Researcher: The target is uS15, a small ribosomal subunit protein from Spiroplasma, or possibly one domain of it.

Target sequence: MDEKTYESLIKEFRLNDKDTGSTAVQIINLTRRILELTEHVKVQKKDVPAKRTLLKLVATRKTYLKYLKTQSLDKYSYEDLIKALGLKR

Starting nanobody: EVQLQASGGGLVQAGGSLRLSCAASRSISSFSFMGWYRQAPGKQRELVASISSNGRPGYPDSVKGRFAISRDNAENTVYLQMNSLKPEDTAVYYCNTITRSGRGFWGQGTQVTVSS

Computed backbone of the complex, before any changes:
């Protein structure tokens, strides 16, 4: 995920200009890290510690997505975020 | 918090070499990996090298045999040696890490320009 795409996602889904830690922002940050670590694992297929970290990040993002889905949001829907990130479910 | 400082970019003729450096503000032994990415105008950012926590390098086919990543734990620095440079290697080069705790950090870009 390049810097322009990241900045655009953060601006769209953050609660306000000072928001650095809301659930949607954390999901975007986790998604960026997951993509980067996935690229590393593709060229380093035997890196077990990196694969373990990747699984942890995916599980953490799933927990945050589940929480976000239960919230009533004014600025955007849960579905808006999922579509913007290209995620299933 | 980790800060990464990329340097060593510049203008070089085709066939030439450059060495990029990425200095970290913390011990690089705490990183899950360190990677070098590049982004040319109008293109997606792409991984060109990574180095695992145990020092094992990895490369995509586009740079295989031409680029070499290494690290120096005493200097907290990761290097990218770029040889046999081509005009197609012209891009802004970025270093990044994901720590063992799963936090991600990016350095500022350094411009590499390869003239024909």
């Amino acid at each position: 995920m390049d810097e322009k795409t990241y900045e655009s996602l953060i601006k769209e889904f953050r609660l306000n200009d000072k928001d650095t830690g809301s659930t949607a922002v954390q999901i975007i940050n986790l998604t960026r890290r997951i993509l980067e670590l996935t690229e590393h694992v593709k060229v380093q297929k035997k890196d077990v510690p990196a694969k373990r970290t990747l699984l942890k990040l995916v599980a953490t993002r799933k927990t945050y997505l589940k929480y976000l889905k239960t919230q009533s949001l004014d600025k955007y829907s849960y579905e808006d975020l999922i579509k913007a990130l290209g995620l299933k479910r | 918090e980790v800060q990464l400082q990329a340097s060593g970019g510049g203008l070089v003729q085709a066939g030439g070499s450059l060495r990029l450096s990425c200095a970290a503000s913390r011990s690089i032994s705490s990183f899950s990996f360190m990677g070098w990415y590049r982004q040319a105008p109008g293109k997606q950012r792409e991984l060109v090298a990574s180095i695992s926590s145990n020092g094992r390098p990895g490369y995509p086919d586009s740079v295989k045999g031409r680029f070499a990543i290494s690290r120096d734990n005493a200097e907290n620095t990761v290097y990218l040696q770029m040889n046999s440079l081509k005009p197609e290697d012209t891009a802004v080069y970025y270093c990044n890490t994901i720590t063992r705790s799963g936090r991600g950090f990016w350095g500022q870009g350094t411009q590499v320009t390869v003239s024909s």

Where is the site?

Modeller: It is mostly helical, spanning target Arg32 to Leu57, with loop residues such as Gln44 and the N-terminal Asp2. Numbering is sequential along each chain, without an antibody scheme. All structures and binding effects here are computed, none measured.

Researcher: In the nanobody's CDR3, Gly102 hydrogen-bonds through its backbone to target Arg33, which Arg103 only grazes. Should I worry about Gly102→Asp/Arg103→Ser?

Modeller: Yes, predicted binding is far worse, so both are dropped. No reliable pose emerges, and neither substitution can be singled out.

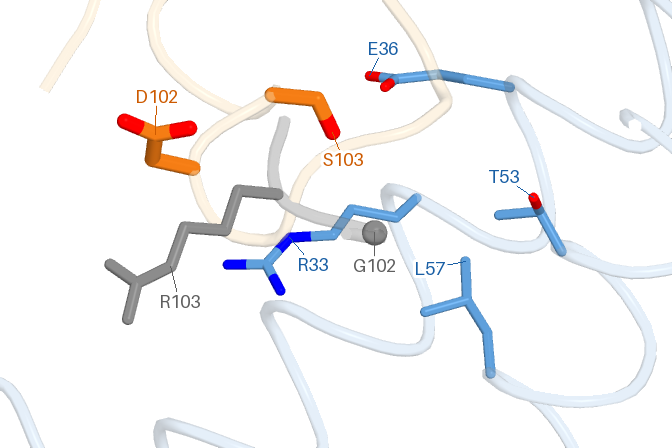
Gly102→Asp/Arg103→Ser laid onto the earlier pose, with old side chains gray, new ones orange, and target Arg33, Glu36, Thr53 and Leu57 blue. The close-ups each come from a single predicted structure, whose polar contacts are dashed; some don't hold up in repeat predictions, and the text doesn't count them.

Researcher: Ser52 in CDR2 lightly touches target His40, Gln44 and Asp47. Does Ser52→Arg enhance affinity?

Modeller: No, predicted affinity falls, and serine stays. The complex has no dependable pose; arginine may be too long for this spot.

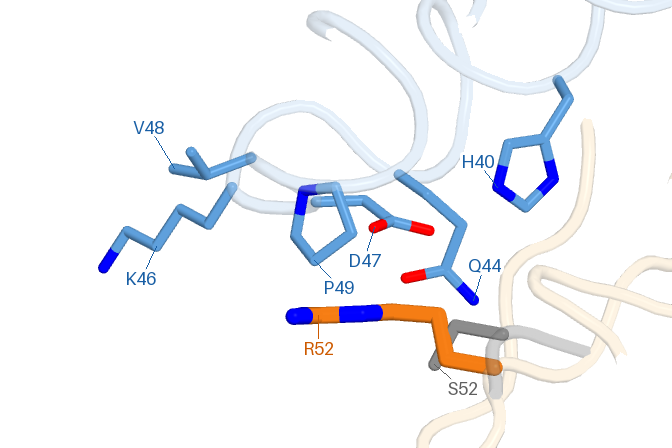
Ser52→Arg near target His40, Gln44, Lys46 and Asp47.

Researcher: Phe33 in CDR1 rests against target Leu37 and His40. Is Phe33→Tyr better, worse or equivalent?

Modeller: Better, by prediction, and it becomes the best design so far. Tyrosine keeps the same packing. Its hydroxyl may suit the partly polar surroundings, though the contacts don't explain the gain.

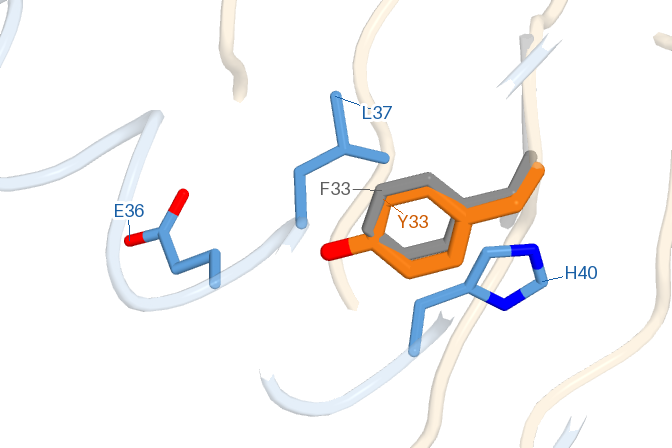
Phe33→Tyr beside target Glu36, Leu37 and His40.

Researcher: Might Tyr33→Trp/Gly102→Asn wreck binding? It alters that ring on target Leu37 and His40, and the glycine bonded to target Arg33.

Modeller: Binding is predicted to worsen, so neither is kept. The pose is uncertain. Tryptophan could be too bulky, but the asparagine may contribute.

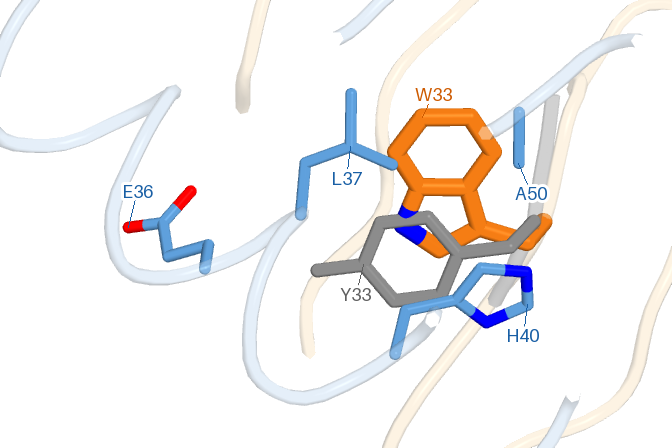
Tyr33→Trp with target Glu36, Leu37, His40 and Ala50.

Researcher: Gly104 in CDR3 just brushes target Arg33. Does Gly104→His improve affinity over the best design so far?

Modeller: No, computed affinity drops sharply, and glycine stays. With no credible pose, I can only suggest that the loop, as it stands, accommodates a ring poorly.

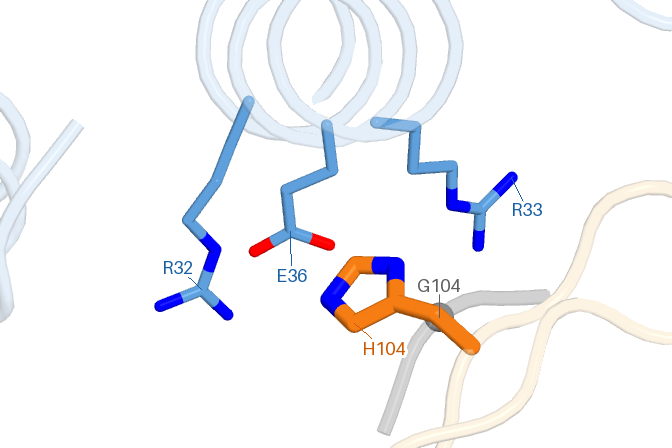
Gly104→His near target Arg32, Arg33 and Glu36.

Researcher: Ser32 in CDR1 scarcely reaches target Asp47, Ala50 and Thr53. How do you rate Ser32→Leu?

Modeller: As a better predicted binder, which we carry forward. Leucine packs against target Pro49 and Thr53, probably covering a nonpolar patch that serine was too small and polar to use.

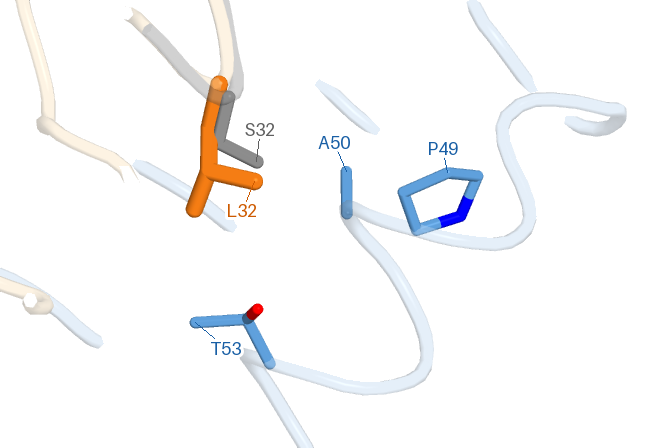
Ser32→Leu beside target Pro49, Ala50 and Thr53.

Researcher: Ser50 in CDR2 packs against and hydrogen-bonds to target His40, while Gly102 bonds to target Arg33. Is Ser50→Gly/Gly102→Ser a risk?

Modeller: Yes, predicted binding weakens, and the pair is discarded. Ser102 preserves the backbone bond, but Gly50 hardly touches target His40. Losing the Ser50 hydroxyl is a plausible cause, though it isn't isolated.

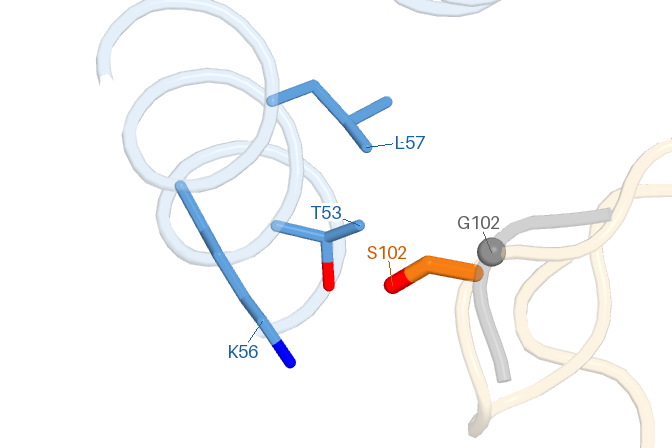
Gly102→Ser with target Thr53, Lys56 and Leu57.

Researcher: With Leu32 in place, Gly104 still only skims target Arg33. Does Gly104→His raise affinity now?

Modeller: No, it is predicted to diminish, so glycine remains. Histidine lies against target Arg32, Arg33 and Glu36 and hydrogen-bonds to the glutamate, but the nanobody's Ile98 loses its packing on target Arg33. The ring may gain contacts at its neighbour's expense.

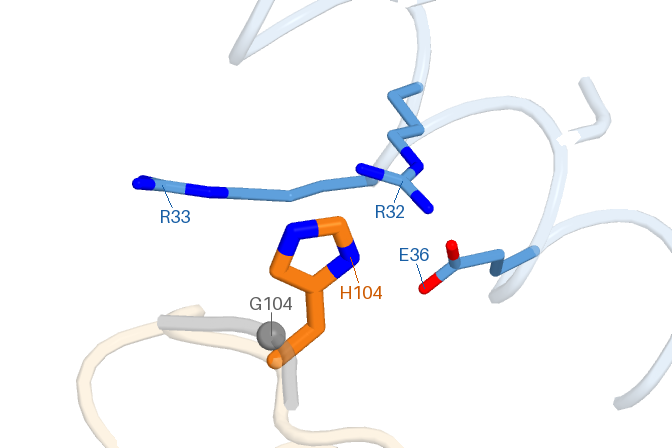
Gly104→His among target Arg32, Arg33 and Glu36.

Researcher: Evaluate Pro57→Leu/Tyr59→Thr/Ile98→Gln/Gly102→Asn. In CDR2, Pro57 and Tyr59 graze target Gln44 and Val43 respectively. In CDR3, Ile98 packs against target Arg33 and Leu37, and Gly102 bonds to that arginine.

Modeller: A worse predicted binder, so none is retained. The CDR2 positions stay peripheral, and Asn102 keeps the backbone bond while reaching target Leu57. Gln98 hydrogen-bonds to target Arg33's backbone but leaves Leu37. A polar group may suit position 98 poorly, although the blame could lie elsewhere.

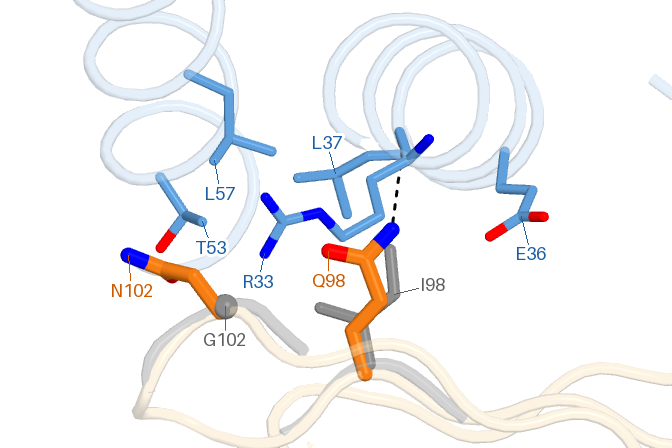
Ile98→Gln/Gly102→Asn with target Arg33, Leu37, Thr53 and Leu57.

Researcher: Tyr33 sits on target Leu37 and His40, and Gly58 in CDR2 skims target Val43 and Gln44. Should Tyr33→Phe/Gly58→Lys concern me?

Modeller: Yes, modelled binding is much worse, and both are rejected. No convincing pose forms. Phenylalanine undoes an earlier gain but allowed a pose in the starting design, so I suspect lysine adds to the damage.

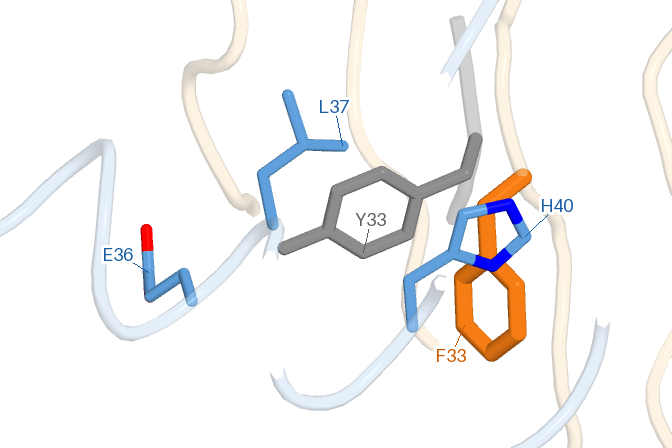
Tyr33→Phe beside target Glu36, Leu37 and His40.

Researcher: Leu32 packs against target Pro49 and Thr53. Does Leu32→Ile bind more tightly?

Modeller: No, predicted affinity is comparable, and leucine stays. Isoleucine contacts target Ala50 and Thr53, suggesting that either aliphatic shape can cover this patch.

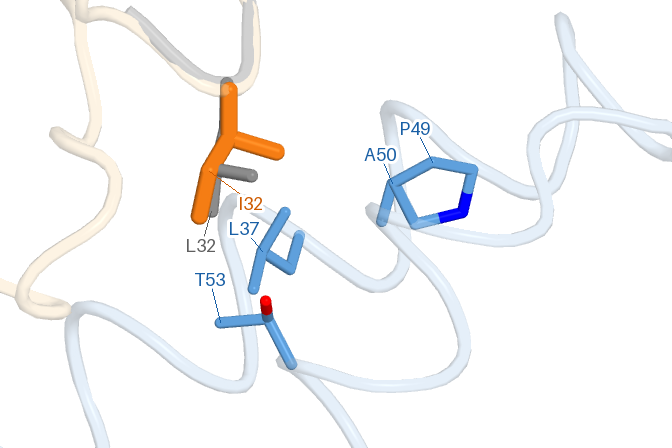
Leu32→Ile with target Leu37, Pro49, Ala50 and Thr53.

Researcher: Asn54 in CDR2 has no lasting contact with the target. What is the verdict on Asn54→Ser?

Modeller: Equivalent in the prediction, so asparagine remains. Serine makes no steady contact either, which probably explains the indifference.

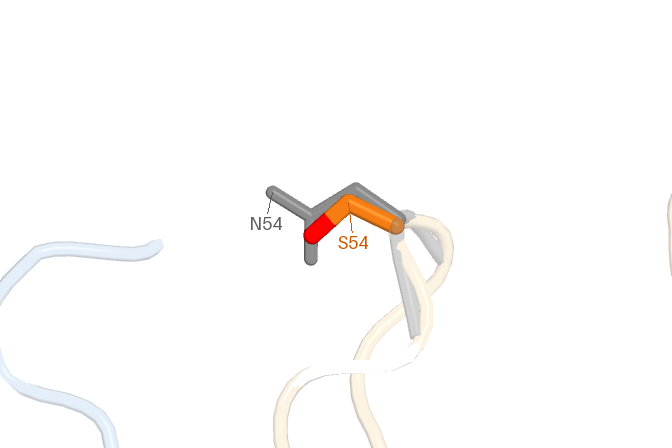
Asn54→Ser, with no target residue close enough to draw.

Researcher: Arg56 in CDR2 makes a backbone hydrogen bond to target Gln44. Could Arg56→Asn hurt?

Modeller: It seems to leave predicted binding alone, and isn't adopted. Asparagine makes the same backbone bond, so the side chain probably matters little here.

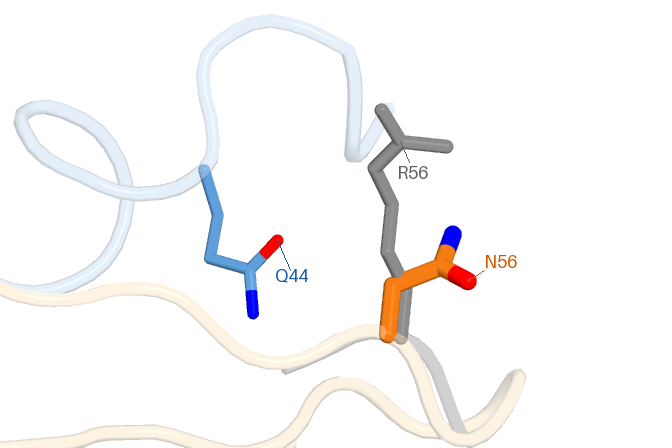
Arg56→Asn beside target Gln44.

Researcher: Does Arg56→Ser/Gly58→His/Ile98→Val/Gly102→Tyr enhance affinity? Arg56 bonds to target Gln44, Gly58 grazes target Val43 and Gln44, Ile98 packs against target Arg33 and Leu37, and Gly102 bonds to that arginine.

Modeller: No, expected affinity is far lower, and the set is dropped. There is no trustworthy pose. Rings replacing both glycines could crowd the interface, but no individual cause is clear.

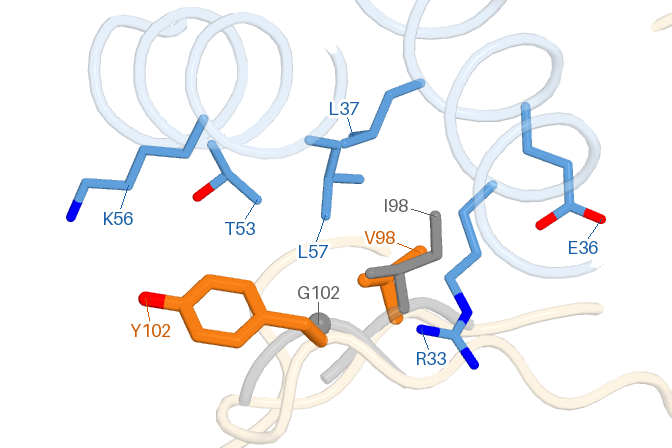
Ile98→Val/Gly102→Tyr laid onto the earlier pose, near target Arg33, Leu37, Thr53 and Leu57.

Researcher: Evaluate Ile98→Met/Gly102→Pro, again replacing the isoleucine on target Arg33 and Leu37 and the glycine bonded to that arginine.

Modeller: A better predicted binder, and now the best design so far. Met98 packs against target Arg33, while Pro102 trades the backbone bond for packing on target Thr53 and Leu57. The nanobody's Tyr33 gains a hydrogen bond to target Glu36's backbone, as its framework Tyr37 and Gln39 lose theirs to target Glu36 and Asp2. The new nonpolar contact may outweigh those losses, but the credit belongs to the pair.

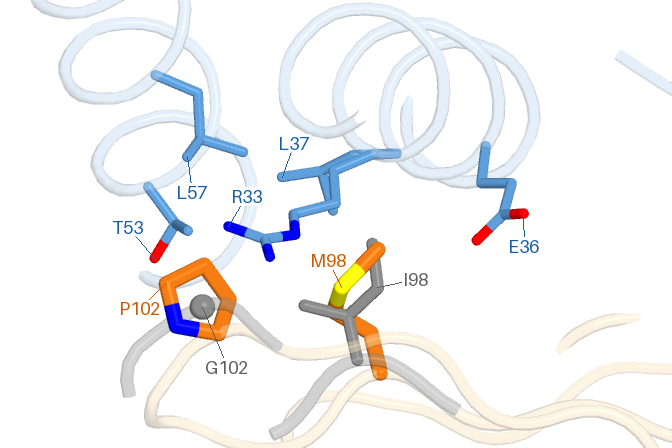
Ile98→Met/Gly102→Pro with target Arg33, Leu37, Thr53 and Leu57.

Researcher: Tyr33 now engages target Glu36, Leu37 and His40, and Pro102 target Thr53 and Leu57. In CDR2, Ile51 and Tyr59 brush target Gln44 and Val43 respectively. Should I fear Tyr33→Asn/Ile51→Lys/Tyr59→Phe/Pro102→Lys?

Modeller: Yes, predicted binding deteriorates greatly, so nothing carries over. The mutant has no reliable pose. Removing the ring at 33 and putting charges at nonpolar positions could each contribute.

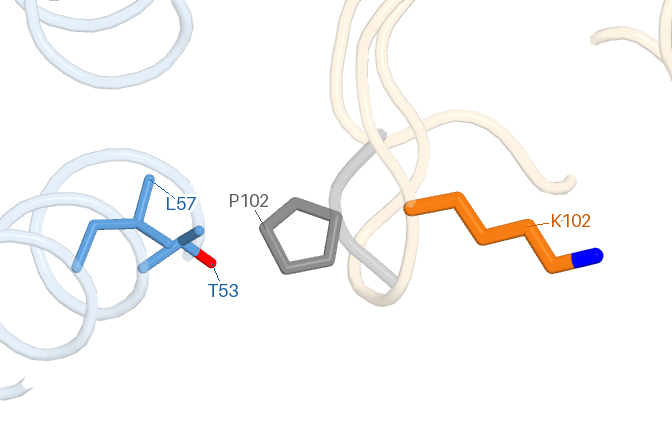
Pro102→Lys near target Thr53 and Leu57.

Researcher: Gly104 now lightly touches target Glu36. Does Gly104→Tyr strengthen binding?

Modeller: No, computed affinity is much lower, and glycine stays. Tyrosine packs against target Arg32, Arg33 and Glu36 and hydrogen-bonds to Arg32. Framework Trp106 loses its hydrogen bond to target Glu36, while framework Tyr37 gains one. The large ring may disturb this cluster, though the contacts hardly explain so large a fall.

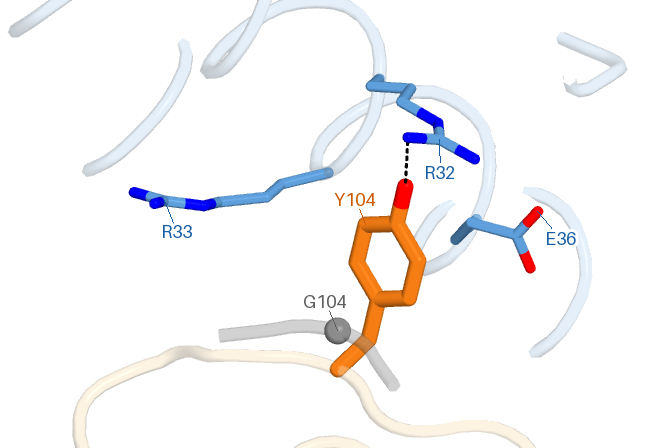
Gly104→Tyr among target Arg32, Arg33 and Glu36.

Researcher: How does Ser52→Asn/Arg56→Asn/Pro102→Gly/Gly104→His compare? Ser52 grazes target His40, Gln44 and Asp47. Arg56 bonds to target Gln44 and now lies against target Lys46, a like charge. Pro102 rests on target Thr53 and Leu57, and Gly104 skims target Glu36.

Modeller: It is predicted to bind better and becomes the best design so far. Asn52 packs against target Gln44, and Asn56 keeps its backbone bond without the charge clash. Gly102 regains the bond to target Arg33, while His104 packs against target Arg32, Arg33 and Glu36, hydrogen-bonding to the last. Framework Tyr37 and Gln39 recover their bonds, though the nanobody's Tyr33 loses its own.

Histidine alone was unfavourable with Ile98, so flexible Met98 may accommodate it better. That is an inference, and no single substitution earns the credit.

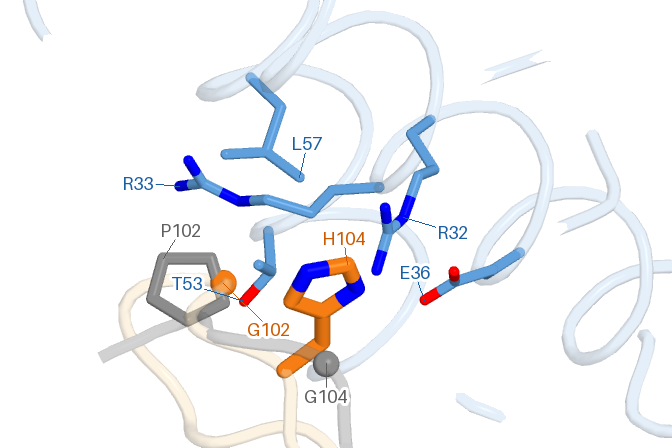
Pro102→Gly/Gly104→His with target Arg32, Arg33, Glu36, Thr53 and Leu57.

Researcher: Ser50 packs against target His40 and hydrogen-bonds to it and to target Gln44. Could Ser50→Asn spoil that?

Modeller: Yes, binding is predicted to be far worse, so serine stays. Asparagine still bonds to both, but the backbone bond to target Gln44 disappears, as do those from framework Tyr37 and Leu47 to target Glu36 and Glu39. The larger side chain probably shifts how the nanobody sits.

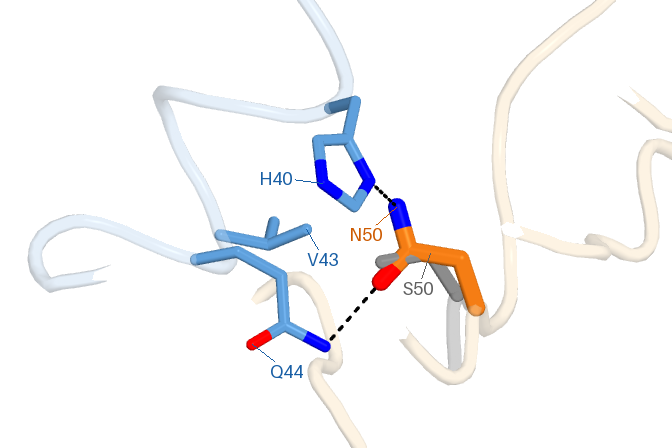
Ser50→Asn beside target His40, Val43 and Gln44.

Researcher: Which design is best overall?

Modeller: The one carrying Ser32→Leu/Phe33→Tyr/Ser52→Asn/Arg56→Asn/Ile98→Met/Gly104→His. Its predicted binding is far better than the starting nanobody's, with a confidently modelled interface.

Final sequence: EVQLQASGGGLVQAGGSLRLSCAASRSISSFLYMGWYRQAPGKQRELVASINSNGNPGYPDSVKGRFAISRDNAENTVYLQMNSLKPEDTAVYYCNTMTRSGRHFWGQGTQVTVSS

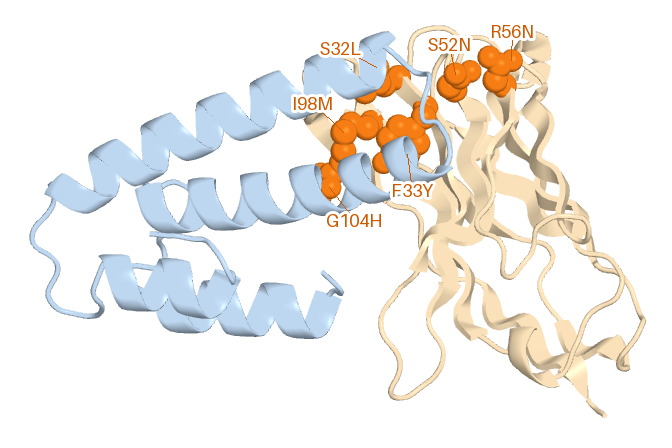
The whole final complex, target pale blue and nanobody pale orange, with side chains that differ from the start as orange spheres.

Researcher: What does this target want from a binder?

Modeller: The predictions favor leucine or isoleucine at nanobody position 32 for the patch around target Thr53, tyrosine at 33 against target Leu37 and His40, and a small serine at 50 bonding to target His40 and Gln44. Position 56 contributes mainly through its backbone.

In CDR3, they favor methionine at 98 against target Arg33 and Leu37, with glycine or, alongside that methionine, proline at 102. Histidine at 104 appears in an improved design only with accompanying substitutions. Framework Tyr37, Gln39, Arg45, Leu47 and Trp106, never varied, hold target Asp2, Glu36 and Glu39.

They disfavor arginine at 52, asparagine at 50, and a ring added alone at 104. Mutants with large side chains at 58 or charges at 102 also fare badly, though always in combination with other substitutions.